# Nanobody variants against a Gp49 family protein

The target is a Gp49 family protein from Slackia exigua.

Target sequence: MTAPHKIPESAIDEIIARSAIHAWKEYDSCTVVTMRLPNGYVLVESSGCIDPAEYDHDLGVETCMKALKRRVWQLEGYRGKQAFHDAQEAEDA

Starting nanobody, numbered sequentially along the chain: EVQLVESGGGLVQPGGSLRLSCAASGNSLDYYRLSWVRQAPGKGLEWVAVIMFGSSVIDYVDSVKGRFTISRDNAKKSLYLQMNSLRAEDTAVYYCARSLGGENLRSLDFDVRGQGTLVTVSS

All structures and binding outcomes described here come from calculation, not from measurement.

## CDR1 and CDR2 at the helix around target Ala17

The first variant, Arg33→Leu/Phe53→Gln, is a better predicted binder than the starting design. In CDR1, Arg33 hydrogen bonds to the backbone of target Ala17, whereas leucine rests against that residue, a natural pairing of nonpolar groups. In CDR2, Phe53 lies against target Asp13 and Ile16, which glutamine only grazes. Elsewhere, binder Met52 gains contact with target Glu14, binder Leu105 meets target Arg18, and binder Gly102 forms a backbone hydrogen bond with target Ala17. The loops may settle more closely against the helix, though neither substitution can be credited alone. This variant becomes the template, the best design so far, on which further variants are built and against which they are judged.

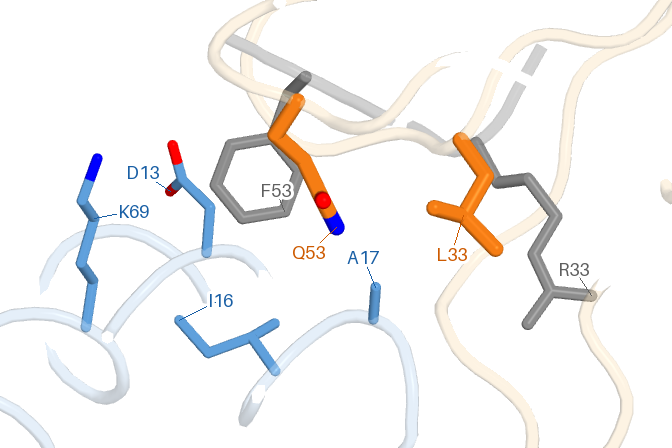
Arg33→Leu/Phe53→Gln near target Asp13, Ile16 and Ala17, with old side chains in gray, new ones in orange and target residues in blue. In every panel, a dashed line is a polar contact in that particular model; some don't hold up in repeat predictions, and the text doesn't count them.

Met52→Ala, in CDR2, is predicted to strengthen binding. Methionine touches target Glu14 and Ala17, while alanine hardly reaches Ala17. Its neighbors gain, however: binder Gln53 now sits against target Asp13, and binder Ser56 against both Asp13 and Glu14. A small residue here probably lets the rest of the loop approach the helix. Ala52 joins the template.

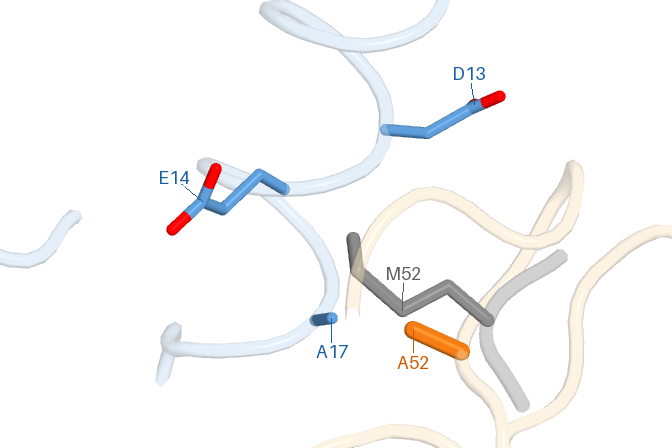
Met52→Ala beside target Asp13, Glu14 and Ala17.

Val57→Ile leaves predicted binding about the same. This CDR2 valine contacts target Glu14, and isoleucine keeps that contact while extending to target Arg18. The extra carbon seems to earn little against these flexible, charged side chains, and the template keeps Val57.

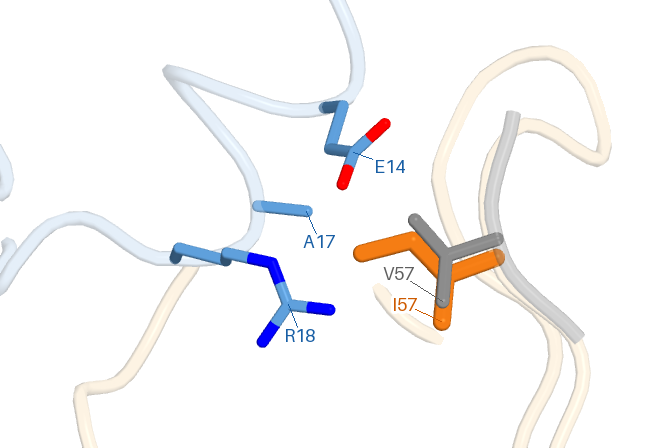
Val57→Ile with target Glu14, Ala17 and Arg18.

## CDR3 near target Ile21, and CDR2 along the helix

Leu100→Glu is strongly disfavored by the calculation. In the template, this CDR3 leucine nestles among target Ile21, on a strand, and Val61 and Met65, on a helix. The variant cannot be placed reliably on the target, so its contacts are unknown. A likely cause is the cost of taking a carboxylate out of water and pressing it into a hydrophobic patch. Leu100 stays.

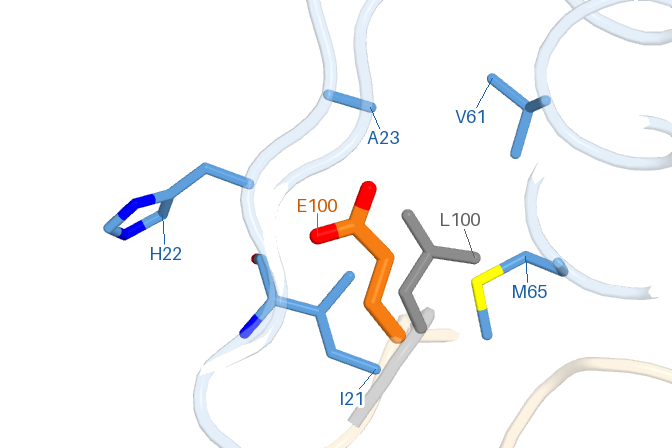
Leu100→Glu laid onto the template's pose, near target Ile21, Val61 and Met65.

The CDR2 pair Gln53→Tyr/Val57→Arg is predicted to bind far worse. Gln53 lies against target Asp13 and Ala17, and Val57 against target Glu14, but no dependable complex emerges once both are replaced. Although arginine might seem a good partner for Glu14, target Arg18 is also nearby, and two larger side chains may crowd the helix. Either substitution could be responsible, and neither is kept.

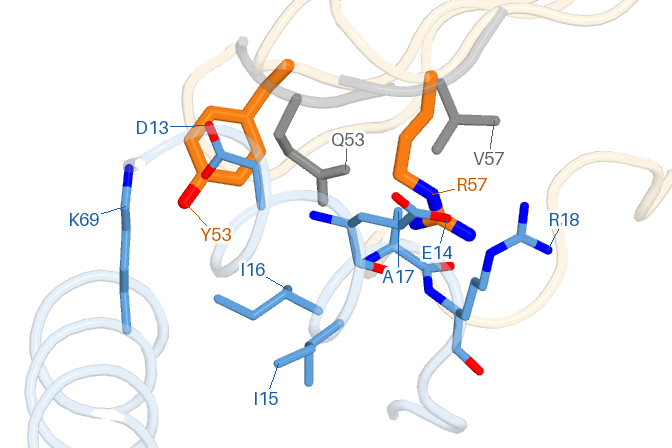
Gln53→Tyr/Val57→Arg superimposed on the template's pose, with target Asp13, Glu14, Ala17 and Arg18.

Gly101→Asp, in CDR3, is favored by the calculation. Glycine only brushes target Ile16, Ala17, Ser19 and Ile21, whereas aspartate hydrogen bonds to the backbone of Ile21. A short carboxylate is well suited to accept a bond from an exposed strand amide, which plausibly explains the gain. Binder Val57 also picks up target Arg18, while binder Ser56 loses target Ser10 and binder Gly102 gives up its bond to target Ala17. Asp101 is carried forward.

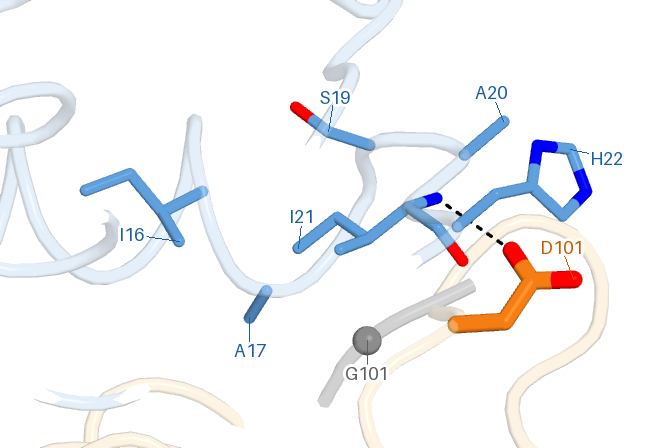
Gly101→Asp among target Ile16, Ala17, Ser19 and Ile21.

## CDR1, the helix around target Glu62, and the neighboring loops

With Leu29→Met, predicted binding is essentially unchanged. Neither side chain makes a lasting contact with the target from this CDR1 position, so exchanging one hydrophobic residue for another presumably matters little to the interface. The template retains Leu29.

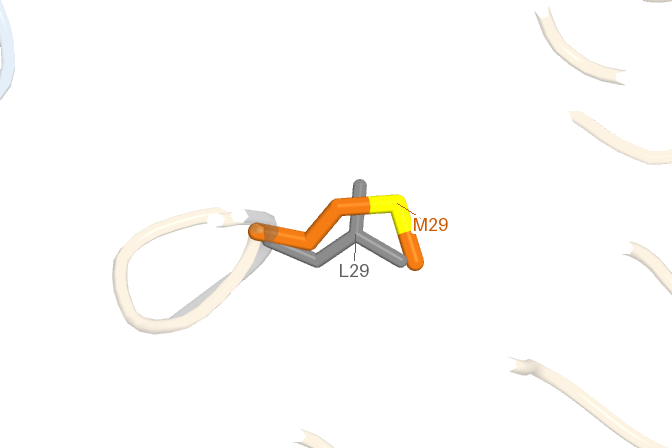
Leu29→Met, with no target residue close enough to be drawn.

Tyr31→Val/Gln53→Leu gives a poorer predicted binder. The ring of Tyr31, in CDR1, spans target Glu62, Met65 and Lys66, and the shorter valine no longer reaches Lys66. In CDR2, Leu53 keeps glutamine's contact with target Asp13 but loses Ala17. A new backbone hydrogen bond between binder Glu103 and target Ser19 evidently does not compensate. Reduced coverage of the two helices is a reasonable explanation, although the share of each substitution is unresolved. Both are dropped.

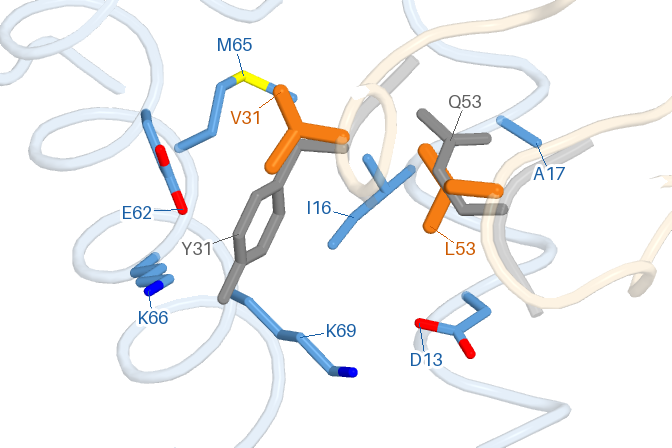
Tyr31→Val/Gln53→Leu with target Asp13, Ala17, Glu62, Met65 and Lys66.

The calculation is about neutral on Gln53→Ile. Isoleucine preserves the contacts with target Asp13 and Ala17 and adds one with target Ile16. That hydrophobic pairing brings no clear benefit, suggesting that the interface depends little on reaching Ile16 from here. Gln53 remains.

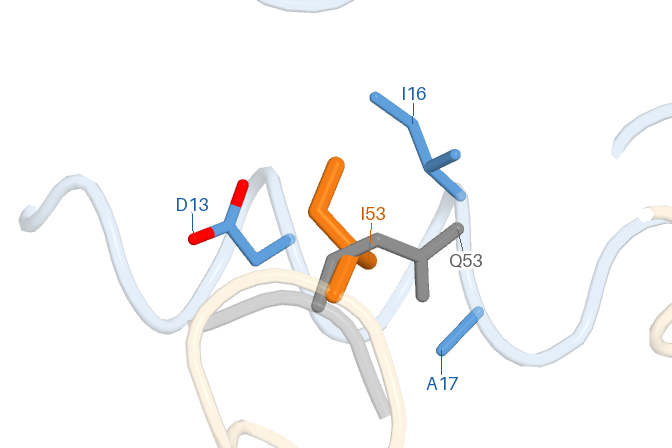
Gln53→Ile next to target Asp13, Ile16 and Ala17.

Ser28→His is predicted to weaken binding greatly. This CDR1 serine makes only glancing contact with target Glu62, and the histidine variant has no trustworthy bound arrangement. The ring may be too bulky so near the helix, but the contacts alone do not explain so large a loss. The template keeps serine.

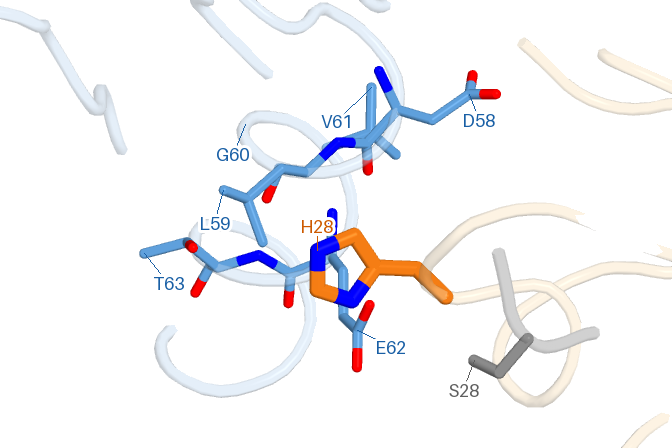
Ser28→His laid onto the template's pose, near target Asp58, Leu59 and Glu62.

## The target strand at Ile21 and the surrounding helices

Asp101→Phe yields a much poorer predicted binder. Phenylalanine cannot reproduce the aspartate's side-chain hydrogen bond to the backbone of target Ile21, and the calculation finds no convincing placement for the variant. Since glycine also lacks that bond yet supports a modelled complex, the ring's bulk probably adds to the damage. Asp101 is retained.

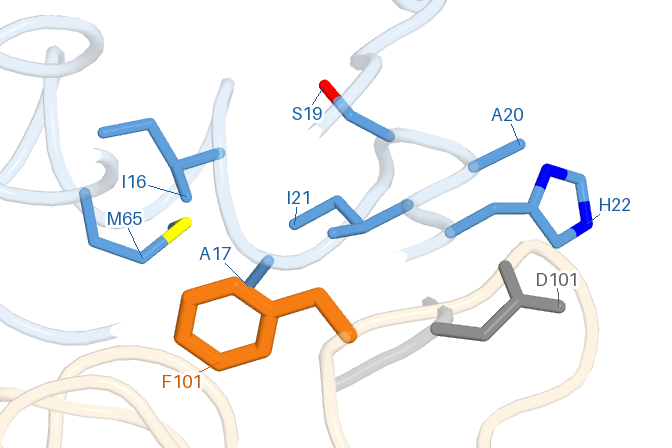
Asp101→Phe with target Ile16, Ser19, Ile21 and Met65.

Tyr31→Phe/Ala52→Ser is predicted to bind better. Phe31 covers target Glu62, Met65 and Lys66 as tyrosine does, so those contacts need no hydroxyl. Where Ala52 scarcely meets target Ala17, Ser52 hydrogen bonds to target Asp13, and the backbones of binder Gln53, Gly54 and Ser55 now bond to Asp13 too. In exchange, Gln53 loses its packing against target Asp13 and Ala17, and binder Ser56 loses target Glu14.

A hydroxyl and a run of backbone amides make a classic cradle for a carboxylate, and serine can contribute to it while staying small. This is the likelier source of the gain, but neither substitution is tested alone. Both enter the template.

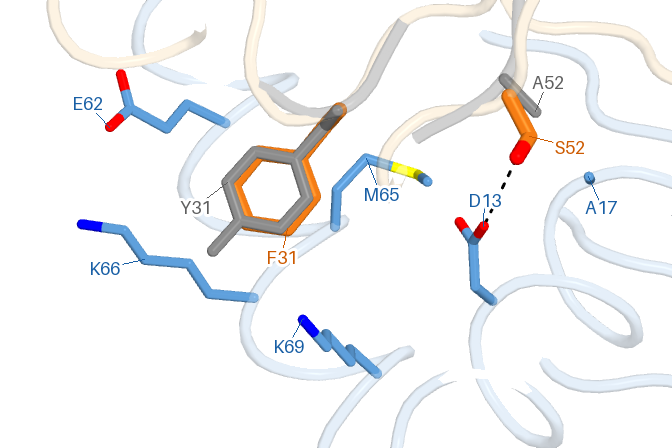
Tyr31→Phe/Ala52→Ser with target Asp13, Ala17, Glu62, Met65 and Lys66.

The calculation strongly disfavors Gly54→Asn/Glu103→Leu. Asn54 touches target Asp13 and hydrogen bonds to it in place of glycine's backbone, but the bonds from binder Ser52, Gln53 and Ser55 disappear. In CDR3, Leu103 keeps glutamate's contact with target Ala20 and forfeits its salt bridge to target Arg36. Glycine may allow a turn that the cradle needs, and the charge pair may matter as well, but this variant cannot separate the two. The template is unchanged.

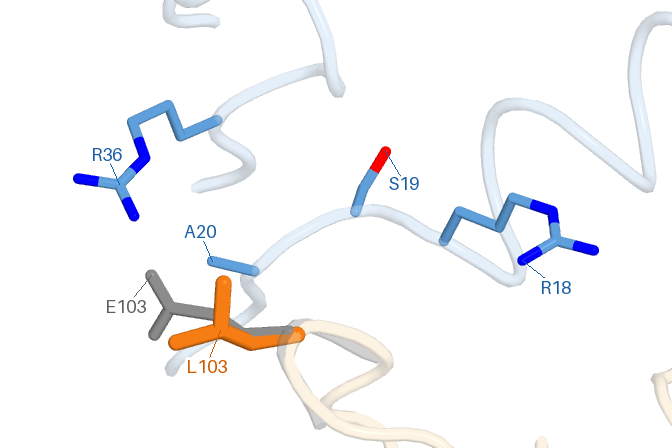
Glu103→Leu near target Arg18, Ser19, Ala20 and Arg36.

A large weakening of binding is predicted for Leu33→Asp. Leucine rests on target Ala17, whereas aspartate leaves it and only skims target His22. Binder Ser52, Gln53 and Gly54 also lose their bonds to target Asp13, so the disturbance extends into CDR2. A short, charged side chain probably suits this nonpolar spot badly and shifts the binder. Leu33 stays.

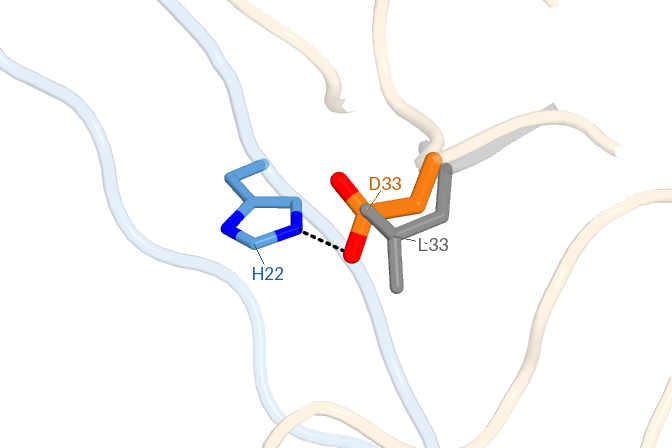
Leu33→Asp near target His22, with the template binder laid onto the variant's pose.

Asp101→Trp/Glu103→Met is a far poorer predicted binder. The pair removes both the side chain that bonds to the backbone of target Ile21 and the charge that pairs with target Arg36, and no reliable complex is obtained. Tryptophan may crowd the strand, as suspected for phenylalanine, though its effect is not isolated. Both acidic residues remain in the template.

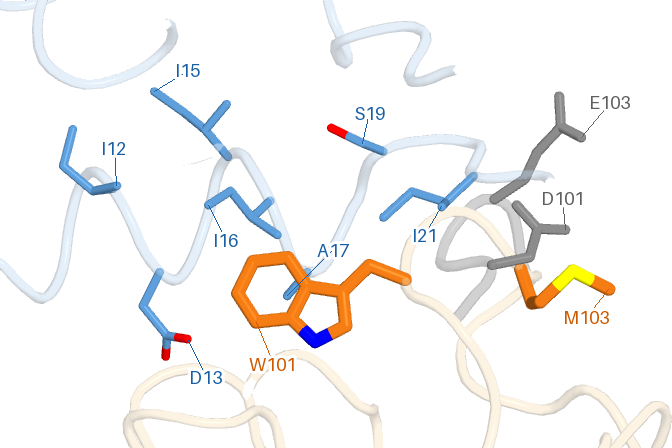
Asp101→Trp/Glu103→Met superimposed on the template's pose, with target Ile16, Ala17, Ser19 and Ile21.

Gly102→Met is predicted to bind much worse. This CDR3 glycine forms a backbone-to-backbone hydrogen bond with Ser19, in a target loop, while the methionine variant's position on the target is uncertain. Such a close approach may leave no room for a long side chain, or may require backbone angles that glycine adopts most easily. Gly102 is kept.

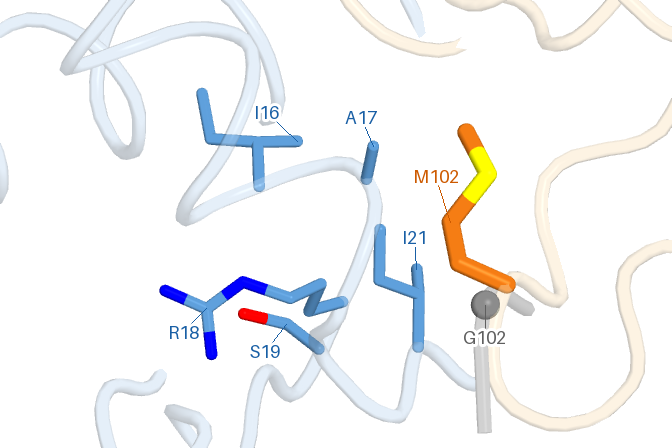
Gly102→Met beside target Ala17, Arg18, Ser19 and Ile21.

## The interface as a whole

The best design of the series is the template carrying Tyr31→Phe/Arg33→Leu/Met52→Ser/Phe53→Gln/Gly101→Asp. It is a far better predicted binder than the starting nanobody, and its interface is modelled with confidence.

Final sequence: EVQLVESGGGLVQPGGSLRLSCAASGNSLDFYLLSWVRQAPGKGLEWVAVISQGSSVIDYVDSVKGRFTISRDNAKKSLYLQMNSLRAEDTAVYYCARSLDGENLRSLDFDVRGQGTLVTVSS

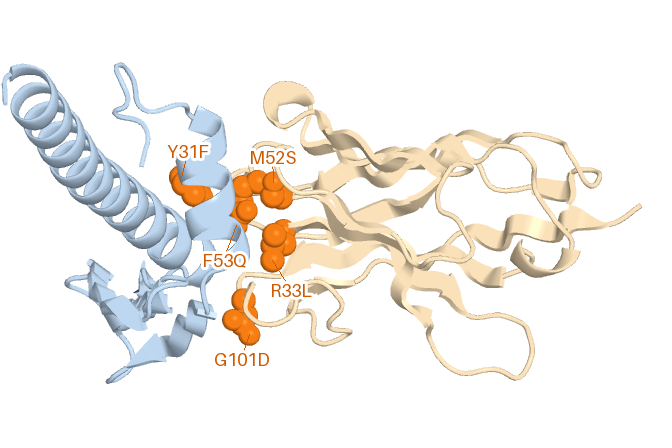
The whole final complex, with the target in pale blue, the binder in pale orange and side chains that differ from the start as orange spheres.

The predictions favor nonpolar side chains at three binder positions: leucine at 100 against target Ile21, Val61 and Met65, an aromatic ring at 31 across target Glu62, Met65 and Lys66, and leucine at 33 on target Ala17. Around target Asp13, they favor a compact CDR2 rich in hydrogen bond donors, with a small residue such as serine at 52, glycine at 54, and the backbone of positions 53 to 56 turned toward the carboxylate.

In CDR3, the favored pattern is a short acceptor at 101 for the backbone of target Ile21 and glycine at 102 for that of target Ser19. Salt bridges join binder Glu103 to target Arg36 and binder Arg98 to target Asp58, although Glu103 is only changed in pairs and Arg98 is never varied.

Methionine at 29 and isoleucine at 53 or 57 make little predicted difference. The calculations argue against negative charge at 33 or 100, bulky residues at 28, 52, 101 or 102, and combinations that enlarge both 53 and 57 or disrupt the hydrogen bonds around target Asp13.